The binder covers a surface of a PadR family transcriptional regulator from Bacillota that is built from two helices, a pair of strands and neighbouring loops. Tyrosines lie among charged side chains here, offering rings to pack against and partners for polar bonds. The binder is a nanobody, numbered sequentially along its chain rather than by an antibody scheme.

Target: MDAQLKKGVLEMCILHQCAAKDMYGYEIMKQIKTAFPDVYDGSIYAVLRRLHADGHTETYYGETSSGPKRKYYRITPEGKLYLTRITAEWHAIMLAVQGLGIR

Starting nanobody: QVQLVESGGGSVQAGGSLRLSCAASGKTFNLYAMGWFRQAPGKEREGVAALRIDRGTTYYADSVKGRFTVSLDNAKNTVYLQMNSLKPEDTALYYCAAFDEPPDNLLDKRYYEYWGQGTQVTVSA

The nanobody's CDR1 meets the target's Tyr61, Pro68 and Lys69, while CDR3 reaches from strand residues Tyr61, Lys71 and Tyr73 to helix residues Asp41, Tyr45 and Arg49. Each candidate carries one or more swaps in the template, the best design so far. Every structure, gain, loss and tie described here is computed, not measured.

## Candidate 1: N30F+P102I

With N30F+P102I, the modelled interaction gets weaker. In the template, the binder's Asn30 rests on the target's Tyr61 and hydrogen-bonds to the Lys69 backbone, while CDR3's Pro102 grazes Tyr45. The candidate cannot be placed reliably, so neither swap can be singled out.

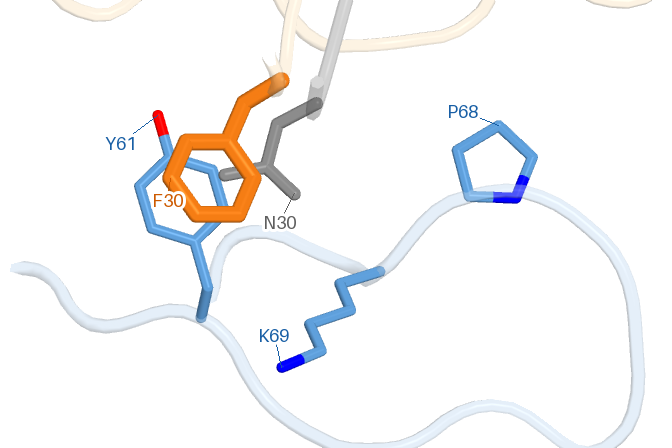
N30F near the target's Tyr61, Pro68 and Lys69, with the old side chain gray, the new one orange and target residues blue. Only one of the repeated predictions is pictured each time, with dashes for its possible hydrogen bonds; only those that persist from model to model count as bonds in the text.

## Candidate 2: N30F

N30F alone also weakens the modelled interaction. A phenylalanine side chain cannot make asparagine's hydrogen bond to the target's Lys69, which may matter in this template, but the pose is too uncertain to confirm that.

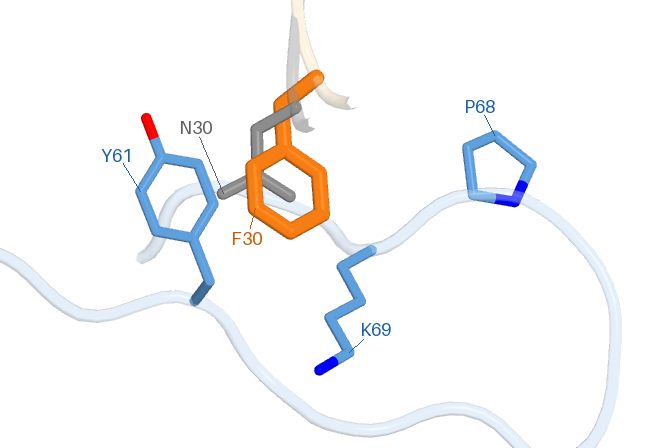
N30F beside the target's Tyr61, Pro68 and Lys69.

## Candidate 3: F29N+N30H

F29N+N30H leaves the modelled interaction about level. The binder's Phe29 only brushes the target's Pro68 and Lys69, and histidine could offer hydrogen bonds as Asn30 does. Without a dependable pose, the tie stays unexplained, and the template stands.

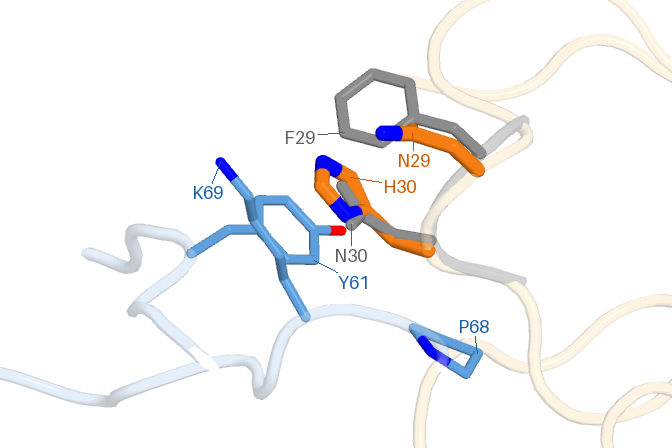
F29N+N30H with the target's Tyr61, Pro68 and Lys69.

## Candidate 4: P102I+P103G

The modelled interaction gets stronger with P102I+P103G. Where the binder's Pro102 grazed Tyr45, Ile102 packs against the target's Tyr26 and Pro68 and hydrogen-bonds to Tyr45 through its backbone. Position 103 makes no lasting contact before or after.

The binder's Asp104 gains packing and a hydrogen bond with Tyr26, plus a salt bridge to Lys30, although its Glu101 loses a bond to the Gly25 backbone. Removing both prolines plausibly lets CDR3 settle differently. The pair shares the credit and enters the template.

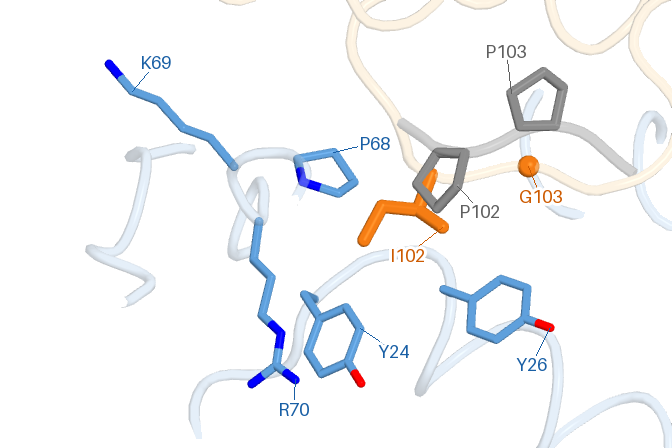
P102I+P103G with the target's Tyr24, Tyr26 and Pro68.

## Candidate 5: Y111W+Y112P

Y111W+Y112P makes the modelled interaction much weaker. The binder's Tyr111 hydrogen-bonds to the target's Asp41, lies against Asp41 and Tyr45, and bonds to Arg49 through its backbone; Tyr112 only skims Arg49. No reliable pose emerges. Tryptophan's bulk or proline's constrained backbone could each disturb this stretch of CDR3.

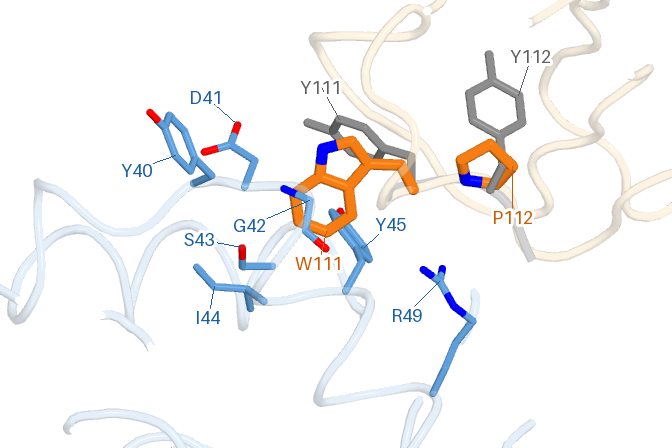
Y111W+Y112P laid onto the template's pose, near the target's Asp41, Tyr45 and Arg49.

## Candidate 6: E101W

With E101W, the modelled interaction weakens sharply. The binder's Glu101 fits against the target's Tyr45, Lys71 and Tyr73, forming a salt bridge with the lysine and a hydrogen bond with Tyr73. The variant's placement is uncertain, but a large neutral ring is probably a poor substitute for that carboxylate.

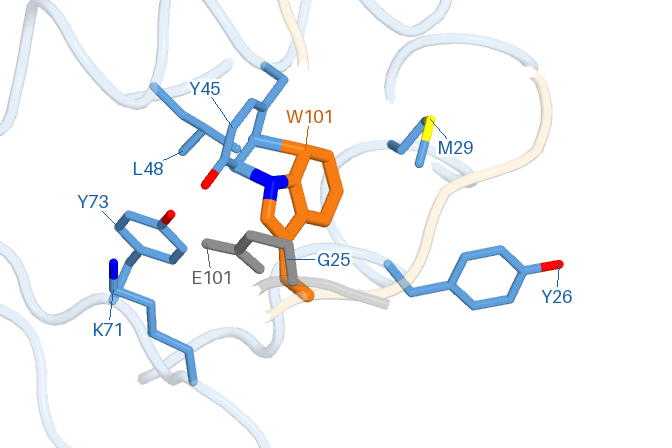
E101W among the target's Tyr45, Lys71 and Tyr73.

## Candidate 7: N30V+I102G

N30V+I102G gives a weaker modelled interaction. The binder's Val30 still touches the target's Tyr61 but lacks the hydrogen bond to Lys69. Gly102 keeps the backbone bond to Tyr45 while giving up isoleucine's packing on Tyr26 and Pro68.

The binder's Phe29 gains contact with Lys69, but its Tyr32 leaves Pro68 and its Asp104 loses the Lys30 salt bridge. Lost nonpolar contact is a plausible cause, though either swap may contribute.

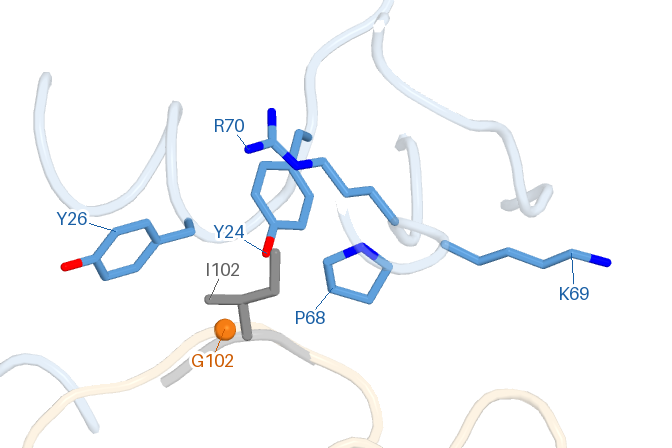
I102G with the target's Tyr24, Tyr26 and Pro68.

## Candidate 8: N30F+F99I

N30F+F99I strengthens the modelled interaction. The binder's Phe30 trades asparagine's hydrogen bond for packing against both Tyr61 and Lys69 of the target, whose ring and long carbon chain suit an aromatic neighbour. Ile99 just reaches Arg49, where Phe99 had no persistent contact. The binder's Phe29 also settles on Lys69, and its Asn105 hydrogen-bonds to Asp41 as Tyr111 lets go of that residue.

Both swaps join the template. Since N30F was unfavorable in the starting design, its value seems to depend on F99I, the earlier CDR3 changes, or both.

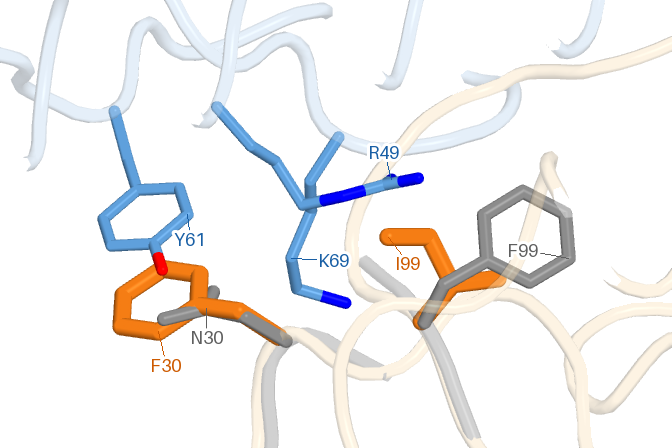
N30F+F99I with the target's Arg49, Tyr61 and Lys69.

## Candidate 9: E113D

E113D leaves the modelled interaction far weaker. The binder's Glu113 lies against the target's Arg49 and forms a salt bridge with Lys71. Aspartate keeps the charge but is one carbon shorter, so it may fail to span these partners, although no trustworthy pose is available to check.

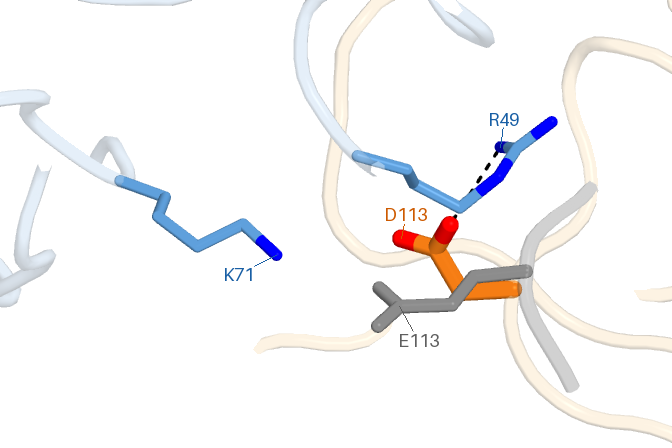
E113D near the target's Arg49 and Lys71.

## Candidate 10: D100E

After D100E, the modelled interaction is much weaker. Like Asp100, the binder's Glu100 touches and hydrogen-bonds to the target's Tyr61 and forms a salt bridge with Lys71, but it no longer packs against that lysine.

The binder's Tyr112 gains a backbone bond to Arg49, while packing is lost between its Glu101 and Lys71, its Phe29 and Lys69, and its Tyr32 and Pro68. The extra carbon seems to preserve the polar bonds at the expense of the surrounding fit.

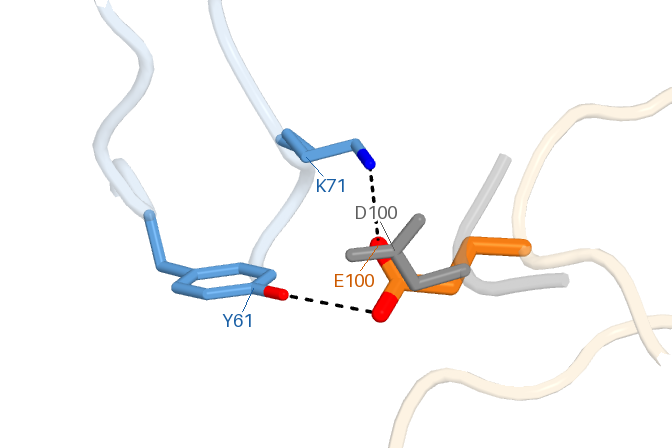
D100E beside the target's Tyr61 and Lys71.

## Candidate 11: I53T

The modelled interaction grows stronger with I53T. Neither isoleucine nor threonine at this CDR2 position keeps contact with the target. The binder's Glu101 shows a renewed salt bridge to Lys71, so the effect may be indirect, but the contacts do not reveal how. The template takes on Thr53.

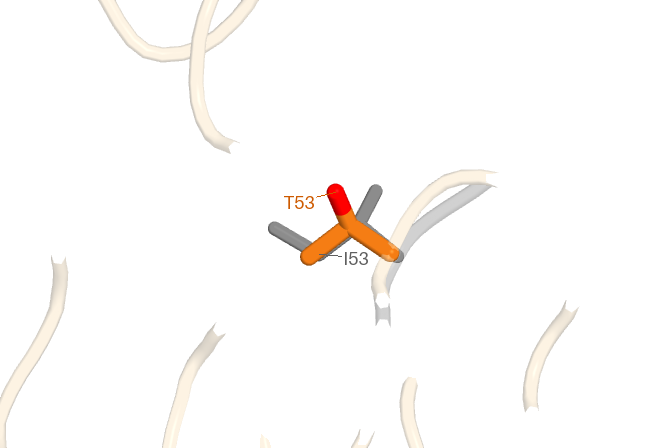
I53T, with no target residue close enough to be drawn.

## Candidate 12: R52S+N105H

R52S+N105H greatly weakens the modelled interaction. The binder's Arg52 brushed the target's Pro68, and Ser52 loses that touch. His105 keeps asparagine's hydrogen bond to Asp41 and adds packing there.

The binder also gains contact from Lys27 to Tyr61 and a backbone bond from Asp104 to Asp41. However, its Tyr32 and Ile102 both leave Pro68, and the salt bridge to Lys30 breaks. These losses apparently outweigh the gains, whichever swap causes them.

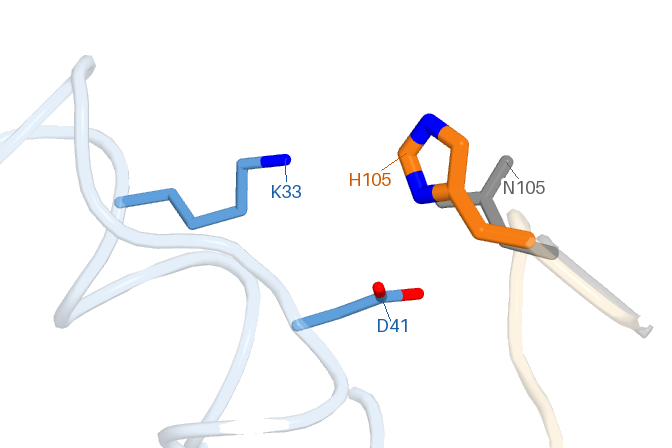
N105H near the target's Lys33 and Asp41.

## Candidate 13: E101M+Y112W

With E101M+Y112W, the modelled interaction gets far weaker. Methionine is close to glutamate in length but cannot replace its bonds to the target's Lys71 and Tyr73, while Trp112 enlarges a residue that only skimmed Arg49. The pose is unresolved and the swaps are inseparable, but the result agrees with E101W in suggesting that charge matters at 101.

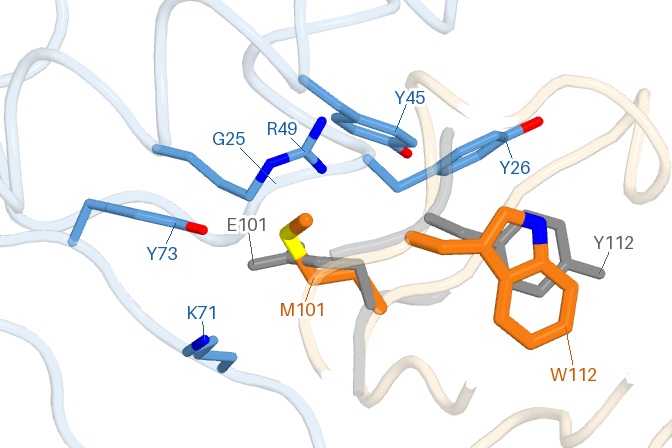
E101M+Y112W with the target's Tyr45, Arg49, Lys71 and Tyr73.

## Candidate 14: F29M

F29M leaves the modelled interaction essentially unchanged. The binder's Phe29 packs against the target's Lys69, whereas Met29 only glances off it, suggesting that this contact contributes little. The template keeps phenylalanine.

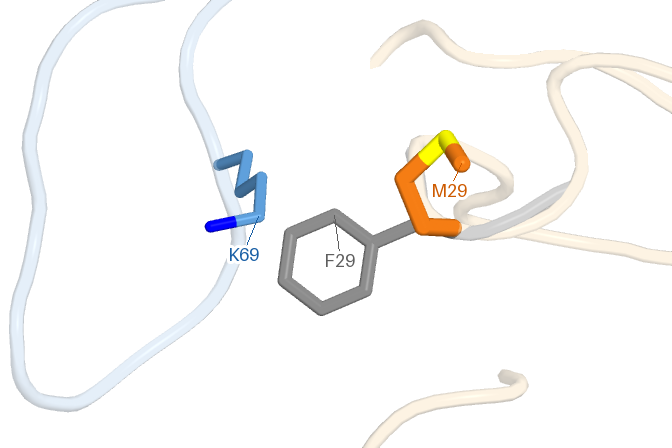
F29M next to the target's Lys69.

## Candidate 15: Y112I+E113D

The modelled interaction is again much weaker with Y112I+E113D, and no dependable pose results. The binder's Tyr112 had only slight contact with the target's Arg49, while Glu113 engaged both Arg49 and Lys71. E113D alone already caused a large predicted loss, and Ile112 does not rescue it.

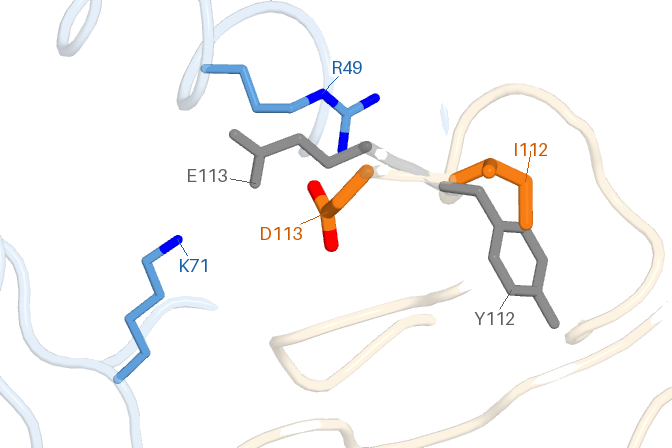
Y112I+E113D laid onto the template's pose, near the target's Arg49 and Lys71.

## Candidate 16: F30Y

F30Y makes little difference to the modelled interaction. The binder's Tyr30 packs against the target's Tyr61 and Lys69 as Phe30 does, and its hydroxyl adds no bond to the target. The shared ring appears sufficient, and Phe30 stays.

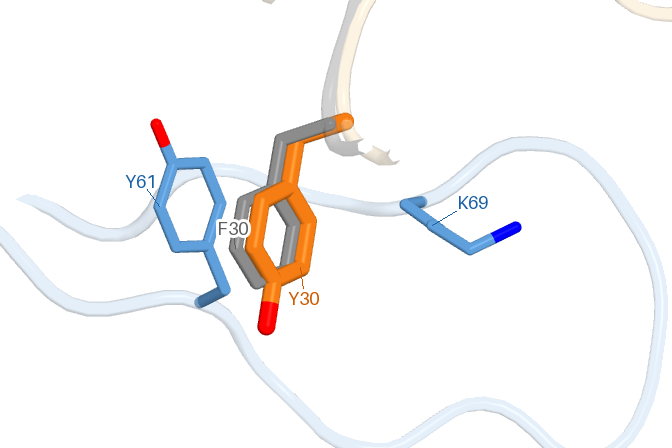
F30Y against the target's Tyr61 and Lys69.

## What this surface asks of a binder

The best design is candidate 11, carrying N30F+I53T+F99I+P102I+P103G. Its modelled interaction is far stronger than the starting nanobody's, and its interface is predicted with confidence.

Final nanobody: QVQLVESGGGSVQAGGSLRLSCAASGKTFFLYAMGWFRQAPGKEREGVAALRTDRGTTYYADSVKGRFTVSLDNAKNTVYLQMNSLKPEDTALYYCAAIDEIGDNLLDKRYYEYWGQGTQVTVSA

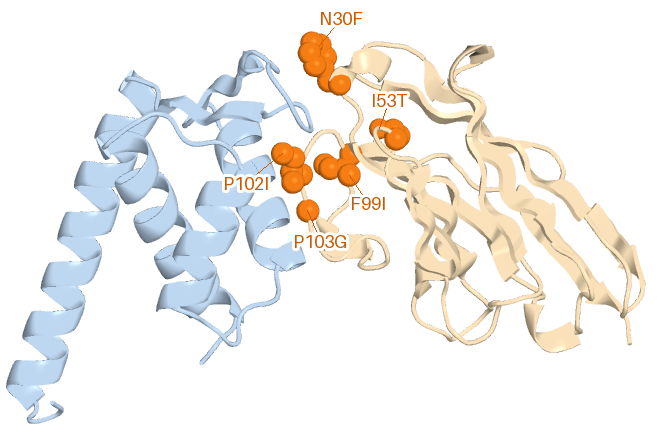
The final complex, with the target pale blue, the binder pale orange and side chains that differ from the start as orange spheres.

Above all, the predictions favor acidic binder side chains of particular lengths around the target's Lys71: Asp100, which also bonds to Tyr61; Glu101, which also bonds to Tyr73; and Glu113, which lies against Arg49.

Around that cluster, they favor nonpolar packing. The binder's Ile102, introduced with Gly103, covers the target's Tyr26 and Pro68, and either Phe or Tyr at 30 covers Tyr61 and Lys69 once CDR3 is remodelled. The binder's Asp104 pairs with Lys30 and its Asn105 with Asp41, while Arg110 and Tyr111 meet Tyr40 and Tyr45 respectively, though none of these four is tested alone. Position 29 tolerates methionine, and threonine is preferred to isoleucine at 53, away from the interface.

The predictions argue against lengthening Asp100, shortening Glu113 or making position 101 hydrophobic. They also suggest caution with changes around 111 and 112, and with swaps that loosen the binder's hold on the target's Pro68 and Lys30.